# Designing a nanobody against an alphaproteobacterial thioredoxin domain-containing protein

Target sequence: MLKRFTAIFVFILATVGLSTNAQARSDEIYGFMSWDAAAVQAAIVNGEQVVVNVWAEWCPSCRAQRKTLHAVLQQNPDAYADVKVFAINIDDRPRPQQVGSHRISGSAARTTLIFFNGGVEVAVYGGQQAGQIADLLSF

Starting nanobody, numbered sequentially along the chain: EVQLVESGGGLVQAGESLRLSCAASGSDSDDPSFGWYRQPPGKQREGVAAIFASGVIGYAESVKGRFAISKANAKNTVYLQMNSLRPEDTAVYYCKVFVDGRFYWGQGTQVTVSS

Co-folded model of the target and the binder:
Amino acid sequence: MLKRFTAIFVFILATVGLSTNAQARSDEIYGFMSWDAAAVQAAIVNGEQVVVNVWAEWCPSCRAQRKTLHAVLQQNPDAYADVKVFAINIDDRPRPQQVGSHRISGSAARTTLIFFNGGVEVAVYGGQQAGQIADLLSF
Amino acid sequence: EVQLVESGGGLVQAGESLRLSCAASGSDSDDPSFGWYRQPPGKQREGVAAIFASGVIGYAESVKGRFAISKANAKNTVYLQMNSLRPEDTAVYYCKVFVDGRFYWGQGTQVTVSS
């Protein structure tokens, strides 16, 4: 019997890199990437800096949160060049049910940013000021 | 200049607890953000926990539910309470502070968890 499989194989390694990738949707004015579960999982496992934005078009606080996040990223484009931002519109179908340890439970999940950096996961809800977002990105 | 001094490391048996402290000096910040990192033997440094000026706290998945980060702003000190320790938690633990737009690291404290 083969003792245990030490190295976890299932590092779906980018083997599924299709998901388009990289393309912002035509309705995405800040250039946040479309949700891509494999790309997000790969980035998190690699210890990369990832931000997940949970939002809805009809949600004013969501739009404000997105604007503030974008503005912070633009204040220091070189410092944030490696930050990957993915967006989940809660009205999209299909929609992810969970990101990291956070459940996406319909409209109650909106106005949320989930930060991953160095293996540490932090979620914040509601609107944040630019200084708070910069603080969360500095980890 | 900001200096960080970690303390509280040591040798313990699996299942026991330790509390790390890290005191920051040389800064006038009222509400600094702190992080705890660790470097296991032969591995890269990894994040463990963070506590931000807003009071927001994050953890690495491997320590969630067992470790607790807190801070005492009046003392410019961050703590890491480590419960239910496992041999896999053996590492040099470092604190990190973000103050005045700059990061500062401590010298590290060794934690060894024996089975």

All structures and binding effects described here are computed predictions, and none has been measured.

## 1. Design G58S/Y59D

Q: What does G58S/Y59D, in CDR2, do to the starting nanobody?

A: It is predicted to impair binding severely. Originally, binder G58 lies lightly against target V120, E121 and V122, while binder Y59 makes a backbone-to-backbone hydrogen bond with target E121. The new design cannot be placed reliably on the target, and either replacement could be responsible. The starting nanobody remains the parent, the best design so far.

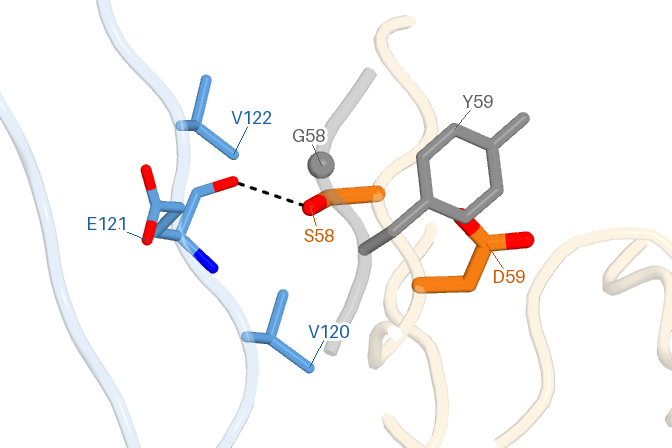
G58S/Y59D beside target V120, E121 and V122, with old side chains gray, new ones orange and target residues blue. Each close-up shows one of several predicted models, with close polar atoms joined by dashes; the text follows the consensus of the predictions, so the two can differ.

## 2. Design S54D/G58T

Q: How does S54D/G58T, also in CDR2, compare with the parent?

A: It scores far below the parent and is dropped. Binder S54 grazes target Q132 and D135 in the parent, but the variant has no dependable pose. An aspartate might repel D135, or threonine might crowd the target strand beside binder position 58.

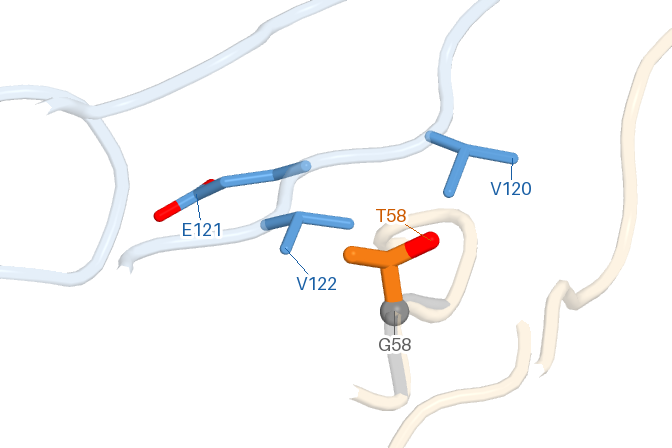
G58T laid onto the parent's pose, near target V120, E121 and V122.

## 3. Design S33N/F98H

Q: What follows from S33N/F98H, in CDR1 and CDR3?

A: This design is predicted to bind much more tightly and becomes the parent. Binder N33 keeps serine's hydrogen bond to target D135 and also bonds to the backbone of target D135 and S138. Binder H98 rests on S138 as phenylalanine does, while binder A53 loses its backbone bond to D135. Asparagine's longer reach may help, but the credit belongs to the pair.

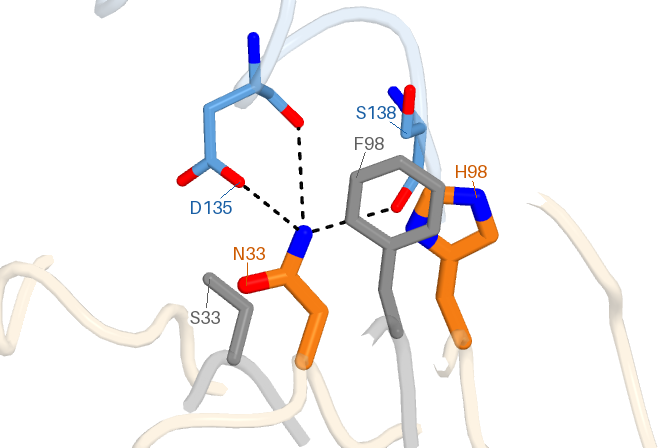
S33N/F98H with target D135 and S138.

## 4. Design G58L/Y59F

Q: How does CDR2 respond to the more hydrophobic G58L/Y59F?

A: By the model, this design is far less likely to bind, so the parent stays. No trustworthy pose emerges. Phenylalanine removes only the hydroxyl of binder Y59, whereas leucine adds bulk where glycine skims target V120 to V122. Crowding is plausible, though unproven.

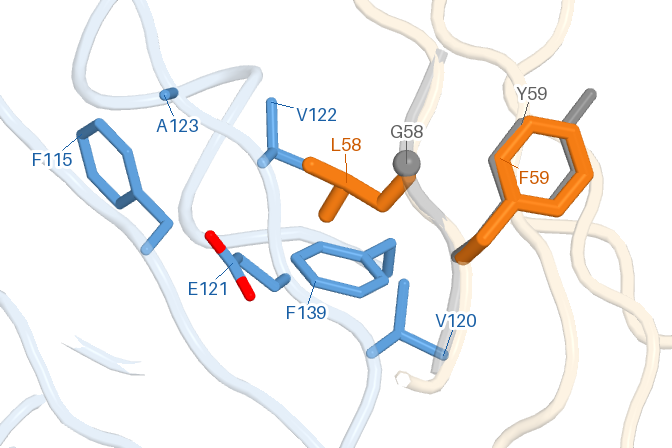
G58L/Y59F overlaid on the parent's pose, with target F115, V120, E121, V122, A123 and F139.

## 5. Design Y59G

Q: What does Y59G do alone?

A: It is predicted to be highly damaging and is not kept. The model finds no convincing placement. Binder Y59 bonds to target E121 through its backbone, which glycine also has, so that contact does not explain the loss. The side chain may help hold the backbone in position.

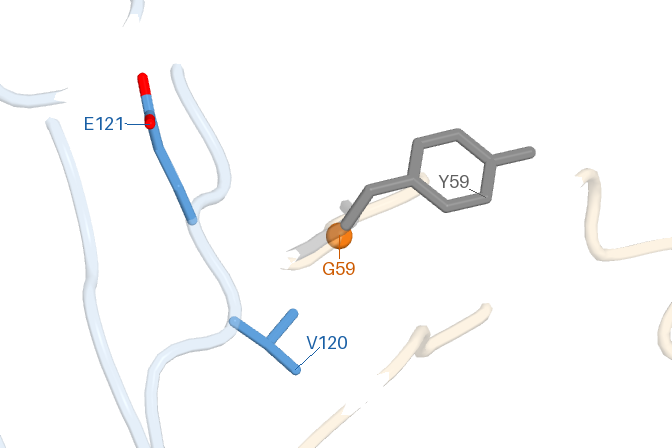
Y59G on the parent's pose, beside target V120 and E121.

## 6. Design N33V

Q: What happens when N33V makes this CDR1 position nonpolar?

A: The replacement is predicted to improve binding and is carried forward. Asparagine's hydrogen bonds to target D135 and S138 give way to valine packing against target D135 and F139. Binder framework residue Y37 also gains a hydrogen bond to the F139 backbone. A compact hydrophobic group may suit the neighboring aromatic ring better than an amide, which must shed water to bind.

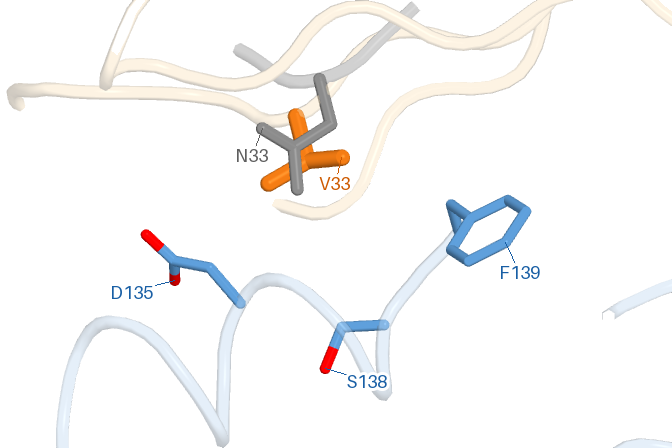
N33V with target D135, S138 and F139.

## 7. Design F52Y/H98Y

Q: How do tyrosines in CDR2 and CDR3, F52Y/H98Y, fare?

A: The design scores below the parent and is set aside. Binder Y52 keeps phenylalanine's contacts with target V122, D135, L136 and F139, and adds a hydrogen bond to target N117. Binder Y98, like histidine, lies against target S138. These contacts do not explain the decline.

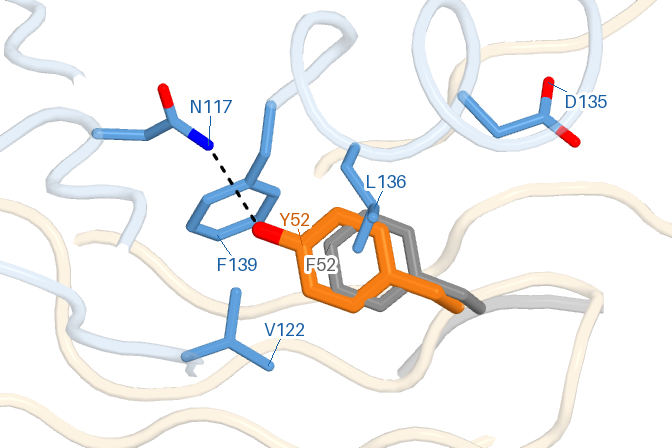
F52Y, from the paired design, among target N117, V122, D135, L136 and F139.

## 8. Design F52Y

Q: What does F52Y do by itself?

A: The nanobody is predicted to bind more weakly, so F52 stays. Tyrosine again keeps the packing and bonds to target N117, but its neighbors shift. Binder V33 loses contact with target D135, binder Y37 trades its hydrogen bond to target F139 for packing, and binder A53 regains its bond to D135. Accommodating the hydroxyl may cost this parent more than the new bond returns.

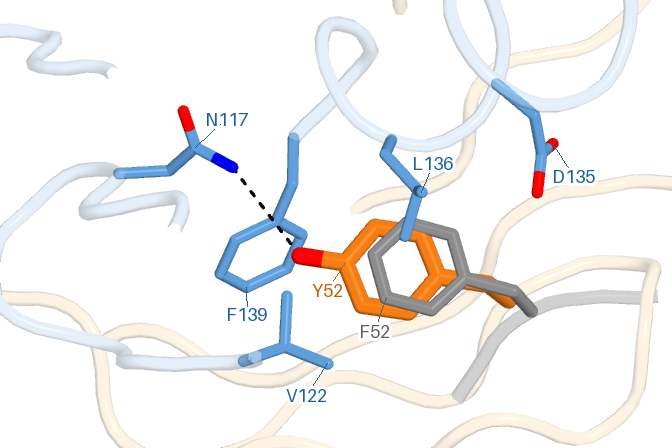
F52Y with target N117, V122, D135, L136 and F139.

## 9. Design V33K/A50Y

Q: What is the effect of larger CDR1 and CDR2 side chains in V33K/A50Y?

A: The pair is predicted to impair binding and is discarded. Binder K33 forms a salt bridge with target D135 and a hydrogen bond to the target S138 backbone, but lacks valine's packing on target F139. Binder Y50 touches F139, as alanine does. Binder H98 and F103 both lose their packing against S138, suggesting that the added bulk unsettles CDR3.

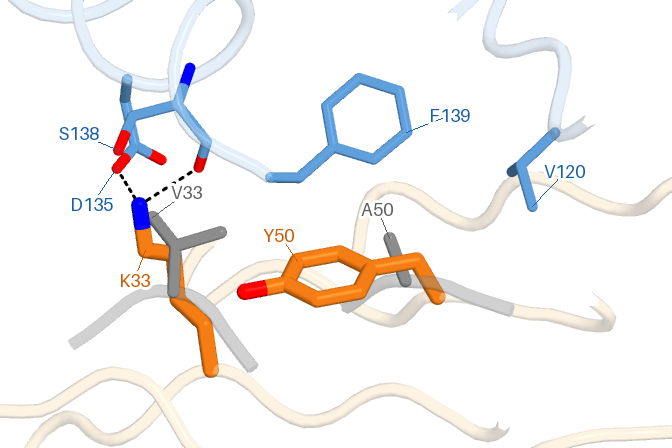
V33K/A50Y near target V120, D135, S138 and F139.

## 10. Design H98Y

Q: How does the CDR3 replacement H98Y fare alone?

A: It scores far below the parent, which keeps H98. Histidine sits against target S138, while the tyrosine variant has no reliable pose. The larger ring may fit poorly, although design 7 accommodates it alongside Y52, so size is not the whole explanation.

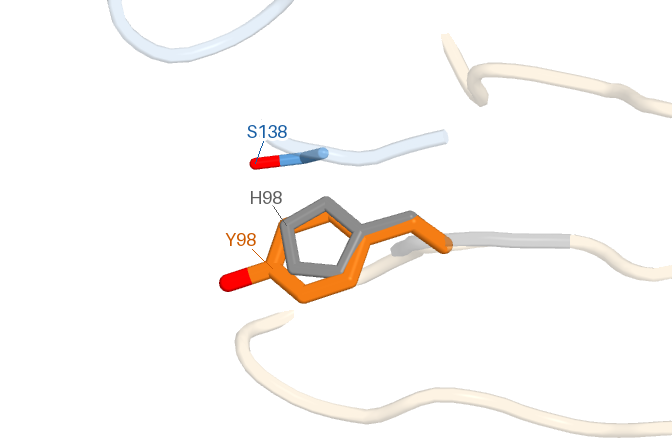
H98Y superimposed on the parent's pose, next to target S138.

## 11. Design F52Y/F103N

Q: What comes of F52Y/F103N, in CDR2 and CDR3?

A: Binding is less likely by the model, and the parent stands. Binder Y52 preserves its packing, here without a bond to target N117. Binder F103 lies against target S138 and F139, whereas asparagine only brushes S138. That loss may matter, but F52Y alone also lowers this parent's standing.

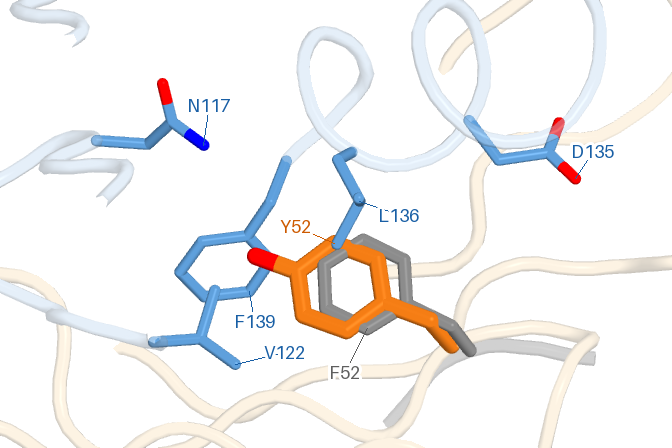
The F52Y half of the pair, with target N117, V122, D135, L136 and F139.

## 12. Design H98Q

Q: What does a flexible amide, H98Q, do in CDR3?

A: It is predicted to be very damaging and is not retained. Glutamine exchanges histidine's packing on target S138 for a hydrogen bond, and binder F103 loses its packing on target F139. Histidine's compact ring may support the loop in a way glutamine cannot.

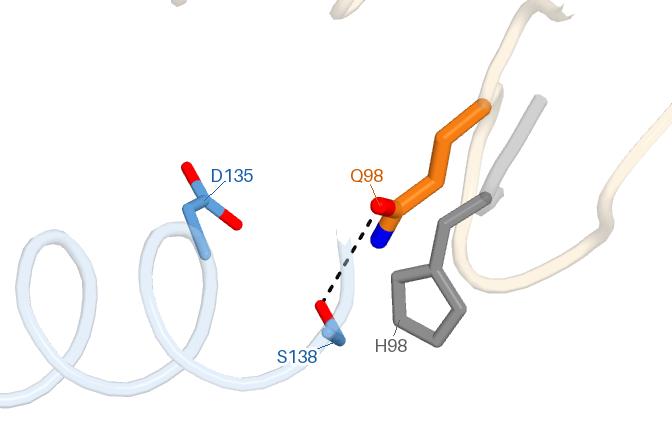
H98Q beside target D135 and S138.

## 13. Design G58W/K96L

Q: Where does G58W/K96L, in CDR2 and CDR3, stand against the parent?

A: It is predicted to bind far more weakly and is dropped. In the parent, binder K96 only skims target F139, and binder G58 the strand from target V120 to V122. The variant has no credible pose, like the earlier designs that replace G58. Space there is probably tight, though each of those designs also carries another replacement.

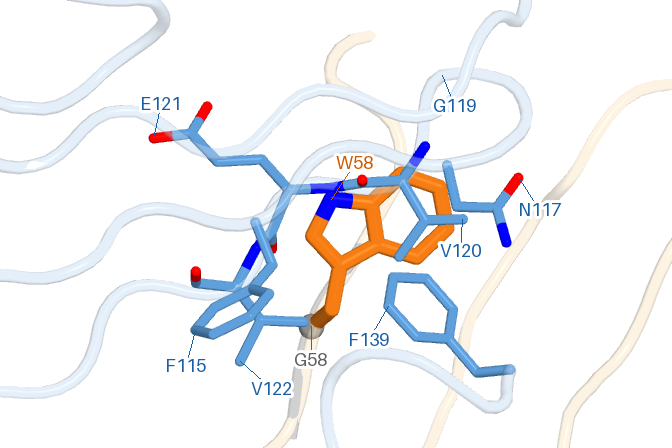
G58W laid onto the parent's pose, amid target F115, N117, G119, V120, E121, V122 and F139.

## 14. Design P32I/F34M

Q: What results from P32I/F34M, flanking binder V33 in CDR1?

A: The pair is predicted to be advantageous and gives the new parent. Neither original residue contacts the target consistently; afterward, I32 still does not, and M34 only grazes target F139. However, binder V33 shifts its packing from target D135 to S138, and binder Y37 settles against target G118 and F139. The benefit is probably indirect, through a reshaped CDR1, and cannot be assigned to either replacement.

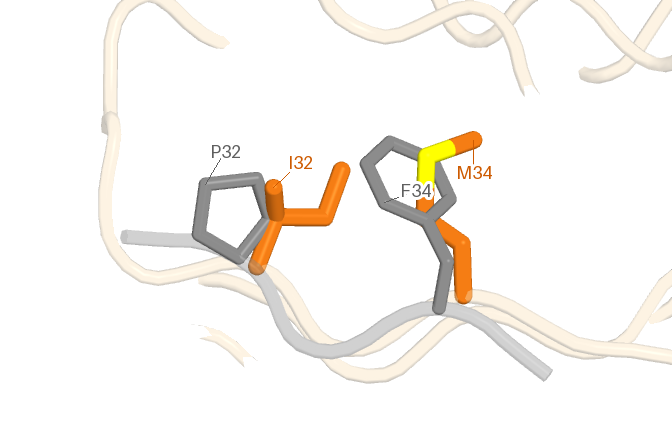
P32I/F34M, with no target residue near enough to draw.

## 15. Design F52Y

Q: How does F52Y behave in the parent carrying I32 and M34?

A: It is predicted to be tolerated, scoring about level with the parent, which keeps F52. Tyrosine again preserves the packing and bonds to target N117. Unlike in design 8, the surrounding contacts hold steady, which may be why the penalty disappears.

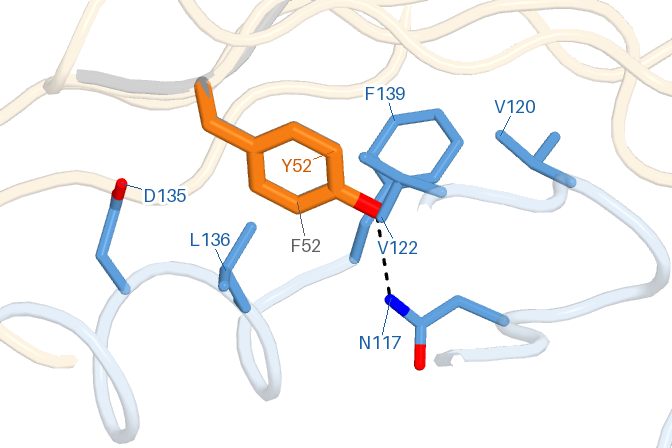
F52Y in the updated parent, with target N117, V120, V122, D135, L136 and F139.

## 16. Design F103L

Q: What does an aliphatic side chain, F103L, do in CDR3?

A: It is predicted to impair binding greatly and is rejected. Phenylalanine packs against target S138 and F139, while leucine scarcely reaches S138. Binder H98 gains a hydrogen bond to S138, but binder V33 and Y37 lose their packing on target S138 and G118, respectively. Since asparagine also loses phenylalanine's contacts, the ring's shape and reach seem to matter beyond hydrophobicity.

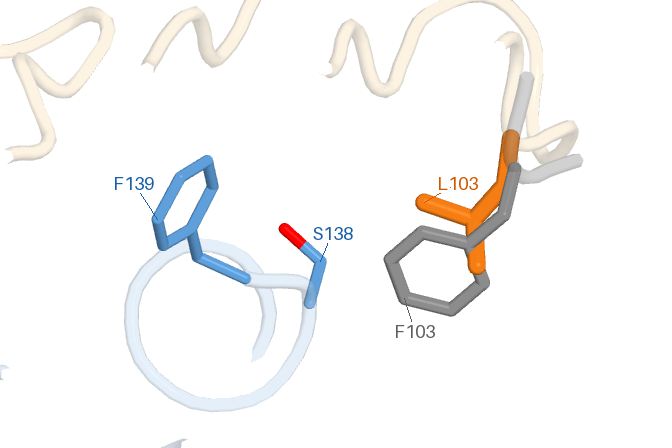
F103L with target S138 and F139.

## What this target wants from a binder

The best overall is design 14, which carries P32I/S33V/F34M/F98H relative to the start. It scores far above the starting nanobody, and its interface is predicted with confidence.

Final sequence: EVQLVESGGGLVQAGESLRLSCAASGSDSDDIVMGWYRQPPGKQREGVAAIFASGVIGYAESVKGRFAISKANAKNTVYLQMNSLRPEDTAVYYCKVHVDGRFYWGQGTQVTVSS

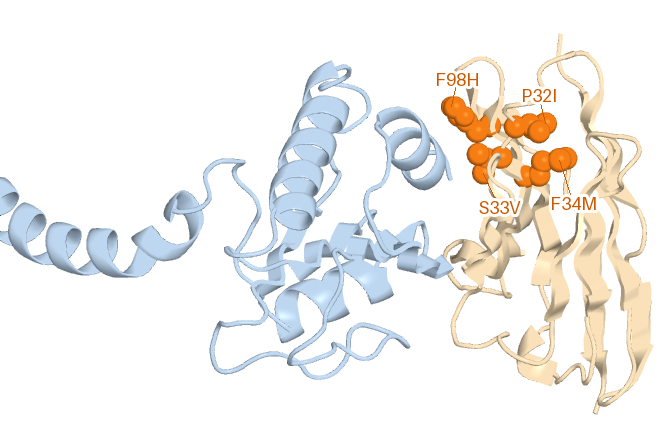
The final complex, with the target pale blue, the binder pale orange and the side chains of P32I/S33V/F34M/F98H as orange spheres.

The predictions favor close packing around target D135, L136, S138 and F139. On the binder, that means a small hydrophobic valine at 33, histidine at 98, and phenylalanine at 52 and 103. Binder Y37, A50 and K96 also surround F139, and the I32/M34 pair appears to help indirectly.

They also favor preserving the backbone bonds from binder G47 and Y59 to target G118 and E121, with tyrosine at 59 and, less certainly, glycine at 58.

The predictions argue against trading packing for polar contacts, and against glutamine or tyrosine at binder position 98 or smaller side chains at 103. Tyrosine at binder position 52 is neutral at best, even when it adds a hydrogen bond.